Target: small ribosomal subunit protein bS6, from Actinomycetota: MKRPYEVVLIIDSALDEETIKSTLDKTTDLVKAQGGLVGRVEKWGRKRFAYELKNRLEGYYAIVELDAEPEVVAELDRVLSITDEVLRHKIIRTPEPSSKQKAAAKSVSESVA

Starting nanobody, numbered sequentially along the chain: QVQLVESGGGLVQAGGSLRLSCGASGTIDMFDSVGWYRQASGKQRELVASIVFTGSIDYADSVKGRFTISRDNAKNTVYLQMNSLKPEDTAVYYCKAYDVDPEDFLPYWGQGTQVTVSS

Structure prediction before any mutation:
Amino acid sequence: MKRPYEVVLIIDSALDEETIKSTLDKTTDLVKAQGGLVGRVEKWGRKRFAYELKNRLEGYYAIVELDAEPEVVAELDRVLSITDEVLRHKIIRTPEPSSKQKAAAKSVSESVA
Amino acid sequence: QVQLVESGGGLVQAGGSLRLSCGASGTIDMFDSVGWYRQASGKQRELVASIVFTGSIDYADSVKGRFTISRDNAKNTVYLQMNSLKPEDTAVYYCKAYDVDPEDFLPYWGQGTQVTVSS
Repeated sequence: MKRPYEVVLIIDSALDEETIKSTLDKTTDLVKAQGGLVGRVEKWGRKRFAYELKNRLEGYYAIVELDAEPEVVAELDRVLSITDEVLRHKIIRTPEPSSKQKAAAKSVSESVA
Repeated sequence: QVQLVESGGGLVQAGGSLRLSCGASGTIDMFDSVGWYRQASGKQRELVASIVFTGSIDYADSVKGRFTISRDNAKNTVYLQMNSLKPEDTAVYYCKAYDVDPEDFLPYWGQGTQVTVSS
């Protein structure tokens, strides 16, 4: 079913602000179009790299929180991998709530069956 | 190897104060972004406060004016000062940090510290 993820985006900061914004919007629009839910978008701004990345010394960082099915995440990963404006991306599954709470709820269900 | 450890949680009366600490070990002197999240029983985890390397600070609306995030680079520690606490602030509070470079984007999460506010 839907699960929480974070997408770390590093967008080419040599691009103008409009292009950076549209690249971010493309990401969130794709999630929505595929049936996912977009949560908080945290815009970090420009950050210099410790090392050169794809002939750049800085990038525009953003974090997108989302809830989506794995199929949506797979499509997002594919699209971002071929998006020239995106220097780097990483999709990270958000840690689940306390395993104690999850285990207790699961145990009650199984006991009834 | 970076490890985040939260401390400062506990039981407090409504209207009281607590200060949470998030310490980092290892070789990291500075984080690119540090945030405090909380999760009440049966609810989704939510951002409470964050501070990024540009100096930008963000607060959830529910804590604005009551909570203050701050950072002490000499102690490699991030604090969340929580004033005017309400029963609704009861949750497990997690510290989350990024140390982003071209090779490593993974966030670091602490194990959480319980905050309980009694009426």

All structures here are modeled, so every binding effect is a prediction rather than a measurement.

## Candidate 1

Q: Is the D32->F/F105->E variant predicted to bind more tightly than the starting nanobody, our first reference?

A: No, binding is weaker. In the reference, CDR1's D32 forms a salt bridge with target K47, and CDR3's F105 rests against target V8, I10, R88 and K90. The candidate has no reliable pose. Losing the charge pair or putting an acid beside nonpolar residues could each be responsible.

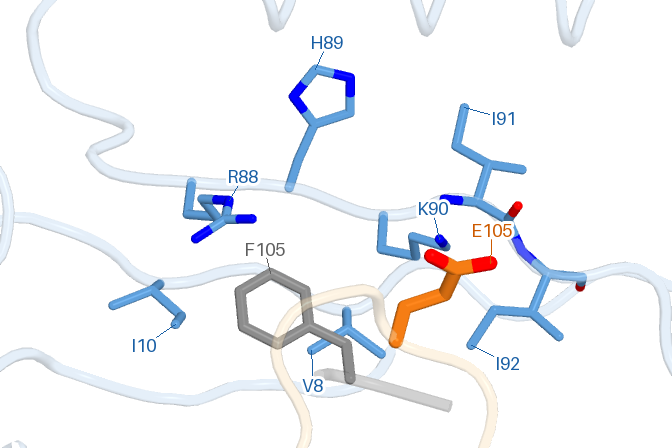
F105->E overlaid on the earlier pose near target V8, I10, R88 and K90, with the old side chain gray, the new orange and the target blue. The close-ups each come from a single predicted structure, whose polar contacts are dashed; the description keeps to bonds found in a majority of the models.

## Candidate 2

Q: With D58->K, would the modeled binder hold the target more firmly?

A: Yes, more firmly, and this becomes the reference. CDR2's D58 paired with target R40, whereas the lysine finds no lasting partner. Binder F53 gains contact with target G45 and Y61, so the benefit may be indirect; the contacts at 58 do not explain it.

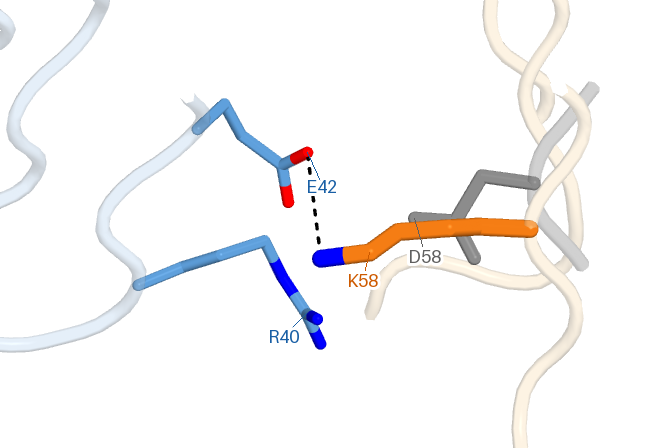
D58->K with target R40 and E42.

## Candidate 3

Q: Is the target expected to be bound less tightly after F53->R?

A: Yes, far less tightly. The CDR2 ring lay against target W44, G45, R46, K47 and Y61, and with arginine no dependable pose emerges. A positive charge probably suits this partly basic patch poorly.

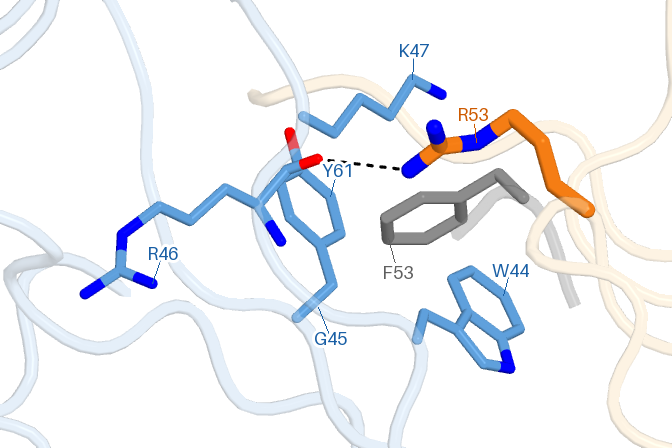
F53->R with target W44, G45, R46, K47 and Y61.

## Candidate 4

Q: Does E103->D/F105->M tighten predicted binding?

A: No, it weakens it. In CDR3, E103 leaned on target Y51; D103 hydrogen-bonds to it and pairs with target R88. The reference's F105 reaches target V8, W44, Y61 and I63, but methionine keeps only V8, turning toward I10, R88, H89 and K90. The lost aromatic packing may outweigh the new polar bonds.

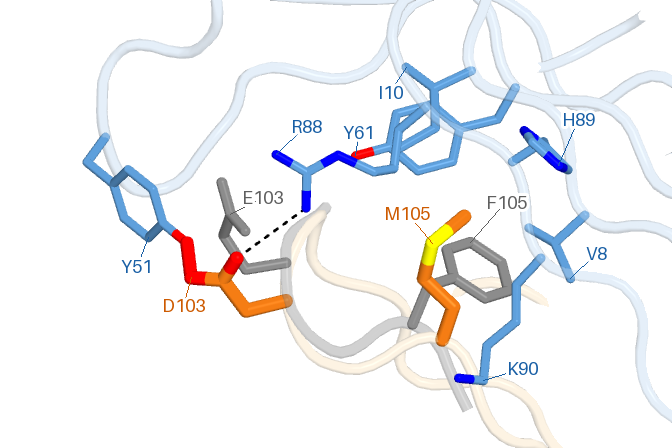
E103->D/F105->M with target V8, Y51, Y61, R88 and K90.

## Candidate 5

Q: Would L106->Y/P107->N give a firmer hold in the model?

A: No, a looser one. Both original CDR3 residues sat against target I92. Tyrosine makes no persistent contact, and asparagine only grazes target E6 and I92. The pose shifts, and framework R45 loses its hydrogen bond to the backbone of target P95. Less nonpolar cover for I92 is a plausible cause.

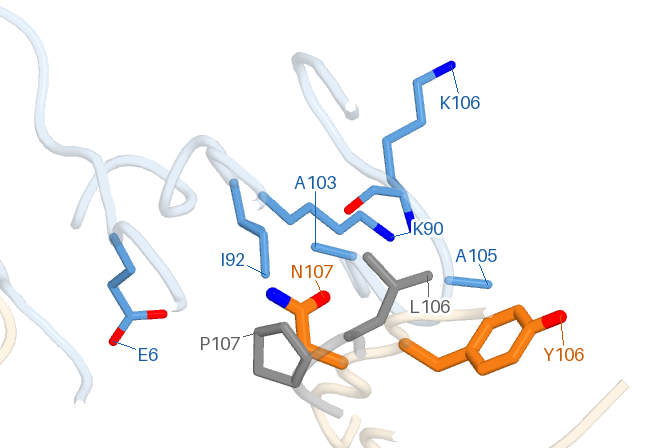
L106->Y/P107->N with target E6, K90 and I92.

## Candidate 6

Q: Will predicted binding be looser after S33->K?

A: Yes, much looser. The small CDR1 serine fits against target W44, and lysine leaves the binder without a credible pose. There is probably too little room for a long, charged side chain.

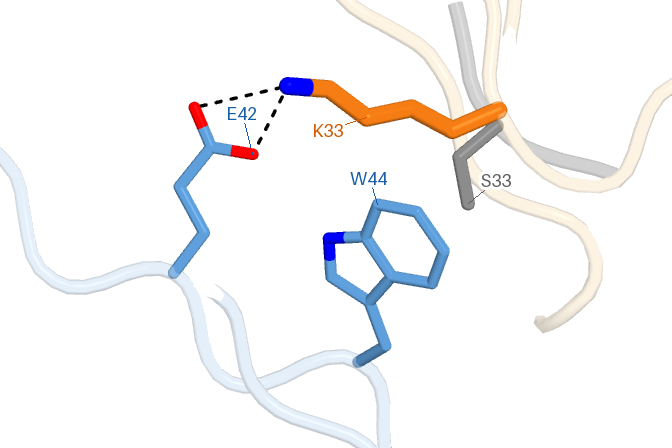
S33->K with target E42 and W44.

## Candidate 7

Q: Is the F105->I/L106->H variant computed to bind more tightly than the reference?

A: Yes, more tightly, and both replacements are carried forward. Isoleucine gives up the ring's contacts with target W44, Y61 and I63 but keeps V8, and it both touches target K90 and forms a backbone hydrogen bond with it. Histidine drops leucine's contact with target I92. The new bond may help, though neither replacement is tested alone.

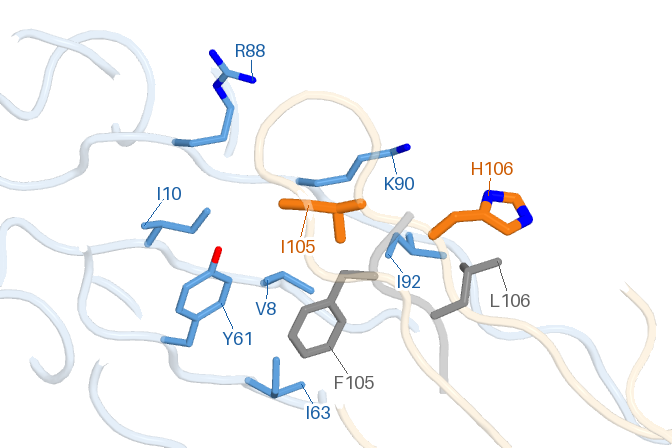
F105->I/L106->H with target V8, Y61, I63, K90 and I92.

## Candidate 8

Q: With E103->D/I105->F, would the predicted grip be firmer?

A: No, far less firm. Binder D103 keeps the salt bridge to target R88 but leaves Y51, while binder F105 merely repeats isoleucine's contacts with target V8 and K90. Binder F53 loses target G45 and Y61, and binder V100 loses target K47. Perhaps the larger ring unsettles the interface without gaining anything.

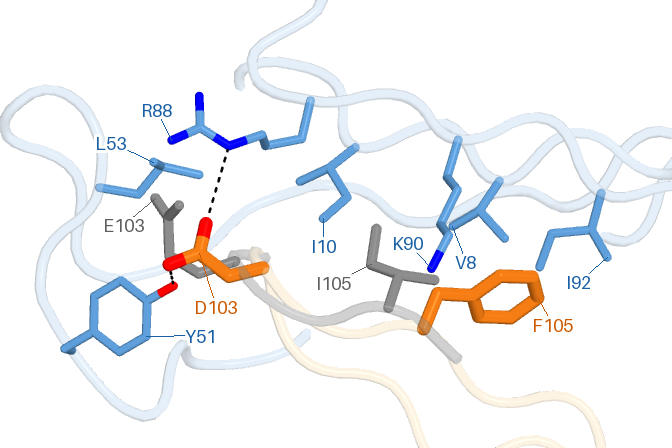
E103->D/I105->F with target V8, Y51, R88 and K90.

## Candidate 9

Q: Should we expect the target to be bound less tightly after V52->W/Y98->K?

A: Yes, much less tightly. CDR2's V52 and CDR3's Y98 both touch target W44, and the tyrosine also hydrogen-bonds to target E6. The candidate yields no trustworthy pose. Tryptophan may crowd the site, and lysine, though complementary in charge to E6, lacks a ring for packing.

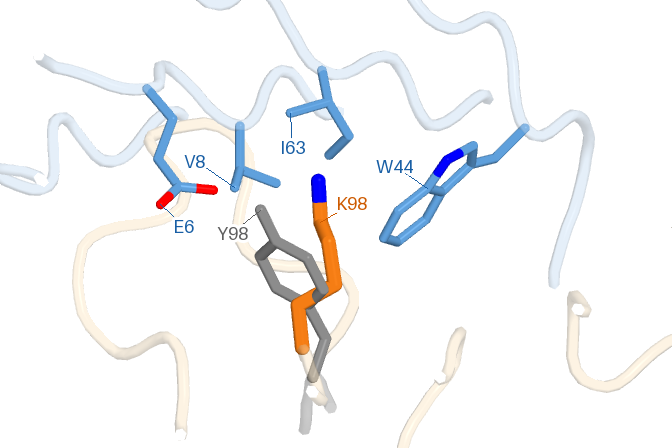
Y98->K overlaid on the earlier pose near target E6, V8, W44 and I63.

## Candidate 10

Q: Does the F53->Q/I105->D variant bind more tightly in the model?

A: No, binding is far weaker. Binder F53 covered target W44, G45, K47 and Y61, and binder I105 met target V8 and K90. With both made polar, no convincing pose remains, which suggests that at least one site needs hydrophobic contact.

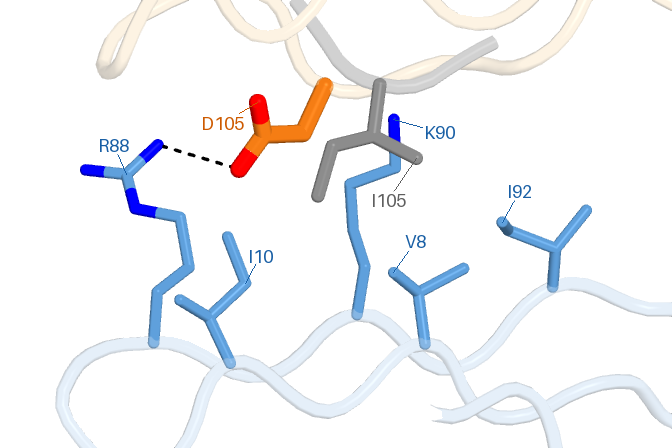
I105->D with target V8, I10, R88 and K90.

## Candidate 11

Q: Would E103->D alone be expected to hold the target more firmly?

A: No, about as firmly as before, so the reference stands. The shorter acid loses contact with target Y51 but still pairs with R88, apparently the more useful interaction. This points to I105->F, alone or in combination, as the difficulty in candidate 8.

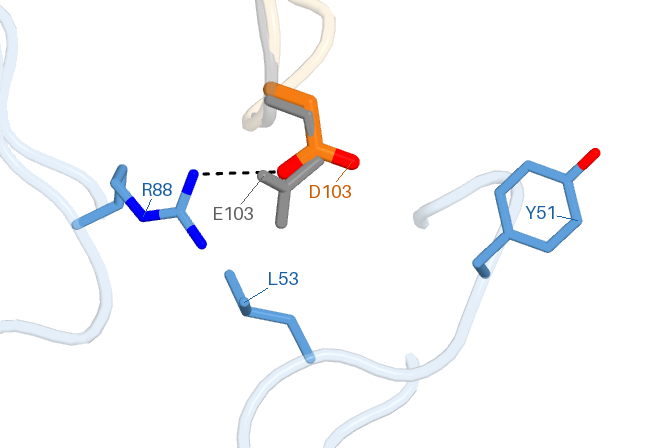
E103->D with target Y51, L53 and R88.

## Candidate 12

Q: Will modeled binding be less tight after Y98->T/E103->D?

A: Yes, far less tight, with no reliable pose. Since E103->D alone changes little, Y98->T is the likely cause. Threonine has a hydroxyl but is probably too short to bond to target E6 and lie against W44 as tyrosine does.

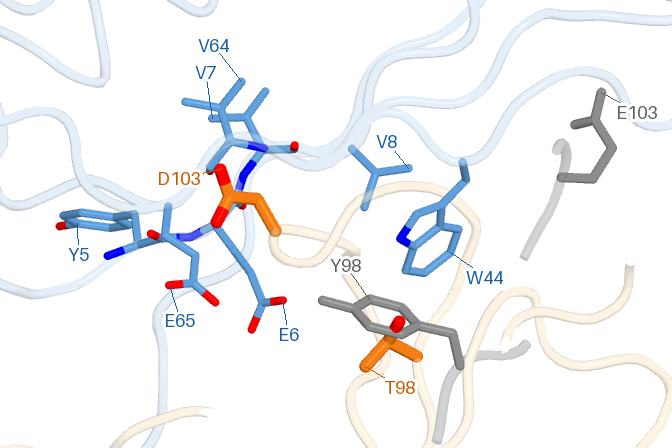
Y98->T/E103->D overlaid on the earlier pose near target E6, V8 and W44.

## Candidate 13

Q: Is the V100->I variant predicted to bind more tightly?

A: No, binding is weaker. CDR3's valine touches target W44, K47 and Y61 and makes a backbone hydrogen bond to Y61. Isoleucine still meets both rings but loses K47 and that bond, so even one extra carbon seems to disturb the fit.

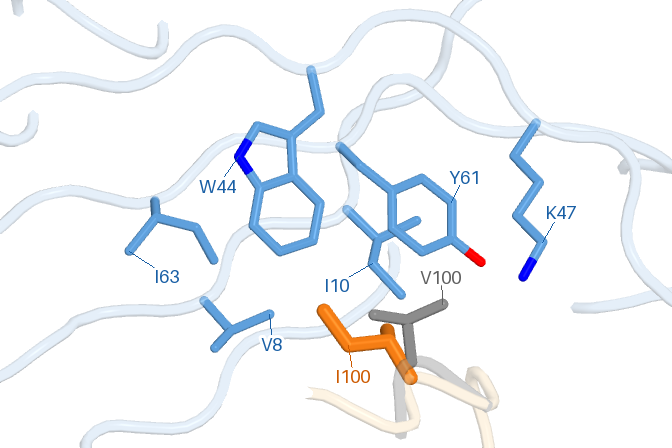
V100->I with target W44, K47 and Y61.

## Candidate 14

Q: With V100->D, would the computed hold be firmer?

A: No, much less firm. Aspartate only brushes target K47, forming no salt bridge, and abandons target W44 and Y61. Binder P102 also loses its backbone hydrogen bond to target R88. This aromatic surroundings appear to suit a compact nonpolar side chain better than an acid.

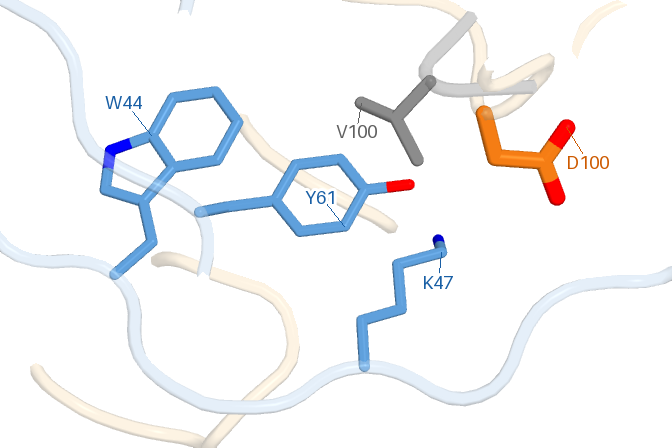
V100->D with target W44, K47 and Y61.

## Candidate 15

Q: Is the target predicted to be bound less tightly after V52->T/I105->F?

A: No, more tightly, and this becomes the reference. Threonine, similar in shape to valine, stays against target W44. Phenylalanine keeps target V8 and the backbone bond to K90 while reaching W44, Y61, I63 and I92. Binder K58 now pairs with target E42, although binder V100 stops packing against W44 and Y61. The same ring made fewer contacts in candidate 8, so its value seems to depend on context, and neither replacement earns sole credit.

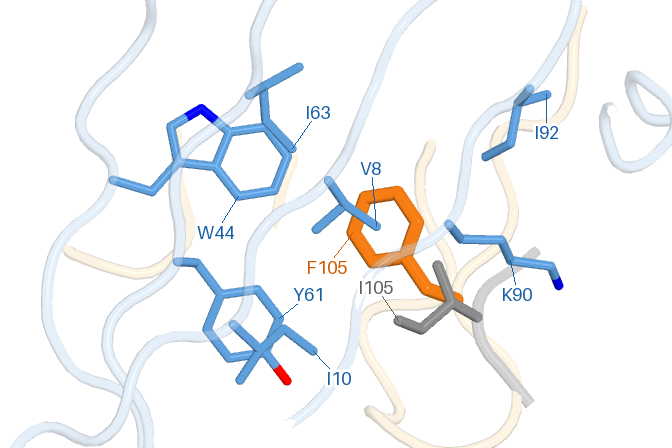
I105->F with target V8, W44, Y61, I63, K90 and I92.

## Candidate 16

Q: Does Y98->M/F105->Y tighten binding in the model?

A: No, binding is far weaker, and no dependable pose is found. Methionine cannot reproduce binder Y98's hydrogen bond to target E6, while tyrosine at 105 brings a hydroxyl to the largely nonpolar patch around target V8 and I63. Either could be costly.

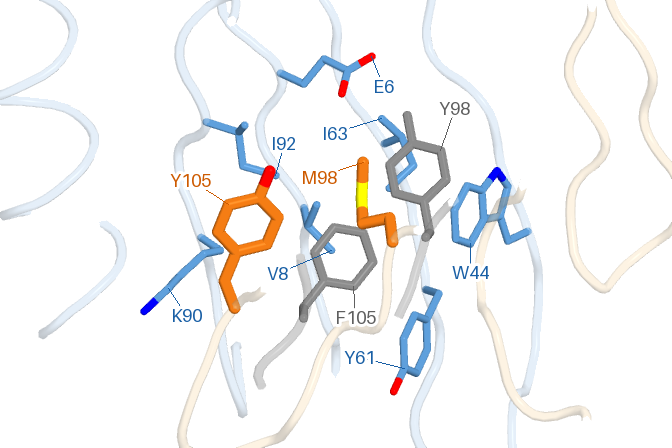
Y98->M/F105->Y with target E6, V8, W44, Y61 and I63.

## Candidate 17

Q: Would T52->D give a firmer predicted grip?

A: No, a far looser one. Threonine rested on target W44, but aspartate makes no steady contact. Binder K58's salt bridge to target E42 and binder F105's backbone bond to target K90 also disappear. A charged group is probably a poor neighbor for the tryptophan ring.

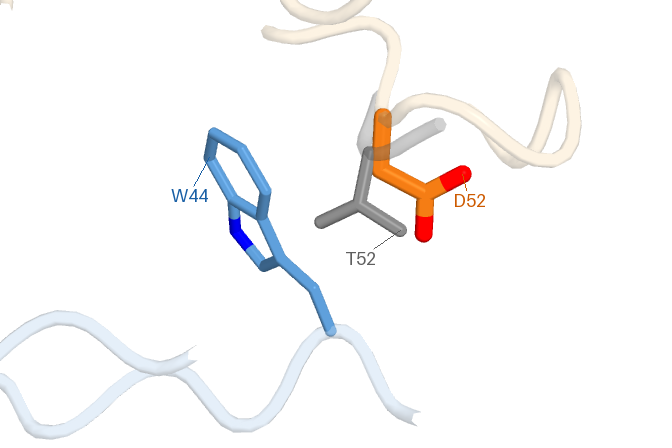
T52->D with target W44.

## Candidate 18

Q: Will the modeled target be held less tightly after S33->G/P102->T?

A: Yes, much less tightly. Glycine scarcely reaches target W44, where serine packed. CDR3's P102 touched target F49 and L53 and made a backbone hydrogen bond to R88; threonine keeps none of this. Both replacements also add backbone freedom, which may loosen the loops.

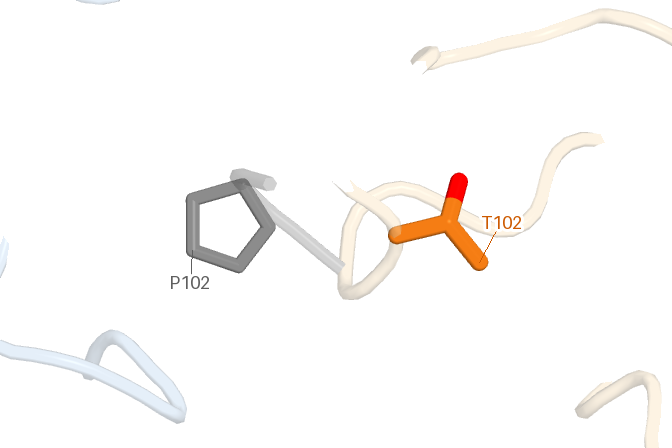
P102->T, with the old binder laid onto the new pose and no target residue close enough to draw.

## Candidate 19

Q: Is the S33->A/P102->V variant expected to bind more tightly?

A: No, binding is far weaker. Alanine still touches target W44, and valine retains proline's contacts with target F49, L53 and R88, so local contacts do not explain the drop. Elsewhere, binder K58 loses its salt bridge to target E42 and binder V100 its backbone bond to target Y61. Serine's hydroxyl or proline's rigidity may help position the loops.

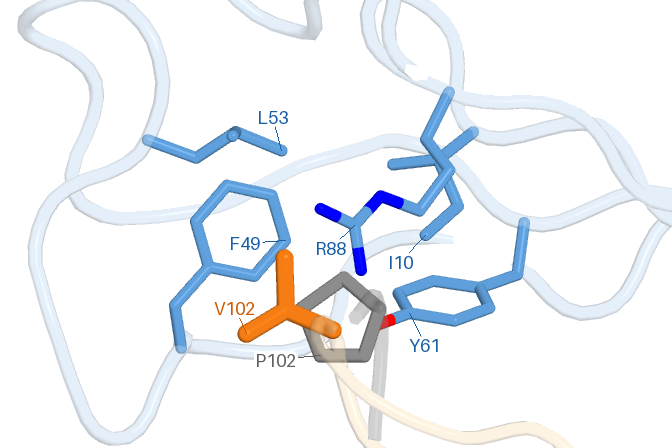
P102->V with target F49, L53, Y61 and R88.

## What the target asks of a binder

The best design is candidate 15, predicted to bind far better than the start. It carries V52->T, D58->K and L106->H, with position 105 back at phenylalanine.

Final sequence: QVQLVESGGGLVQAGGSLRLSCGASGTIDMFDSVGWYRQASGKQRELVASITFTGSIKYADSVKGRFTISRDNAKNTVYLQMNSLKPEDTAVYYCKAYDVDPEDFHPYWGQGTQVTVSS

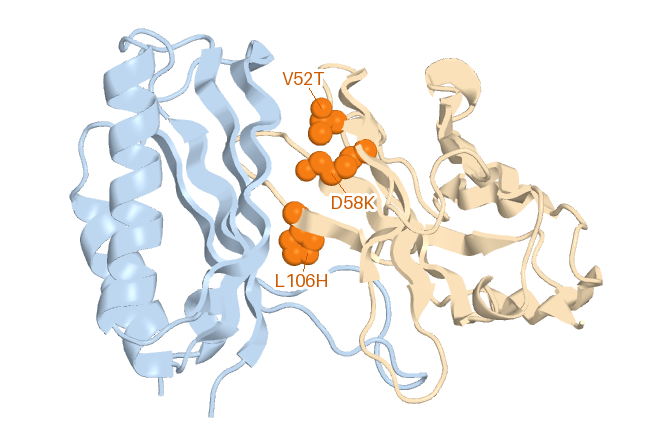
The whole final complex, with the target pale blue, the binder pale orange and side chains that differ from the start as orange spheres.

The predictions favor close packing around target W44: serine at binder position 33, compact and uncharged threonine or valine at 52, phenylalanine at 53, and tyrosine at 98, which also bonds to target E6. In CDR3 they favor valine at 100, proline at 102 and 107, and a hydrophobic residue at 105 against target V8, either isoleucine or phenylalanine depending on context. Backbone hydrogen bonds to target Y61, R88 and K90 hold this loop in the final model.

Charges work around that core: binder D32 pairs with target K47, binder K58 with target E42, binder K96 with target E6, and either acid at binder 103 with target R88.

The models argue against charges at binder positions 33, 52, 53 and 100, and against extra bulk at 100. Every candidate that replaces binder Y98 or P102, or puts an acid at 105, also fares worse, though each carries a second replacement.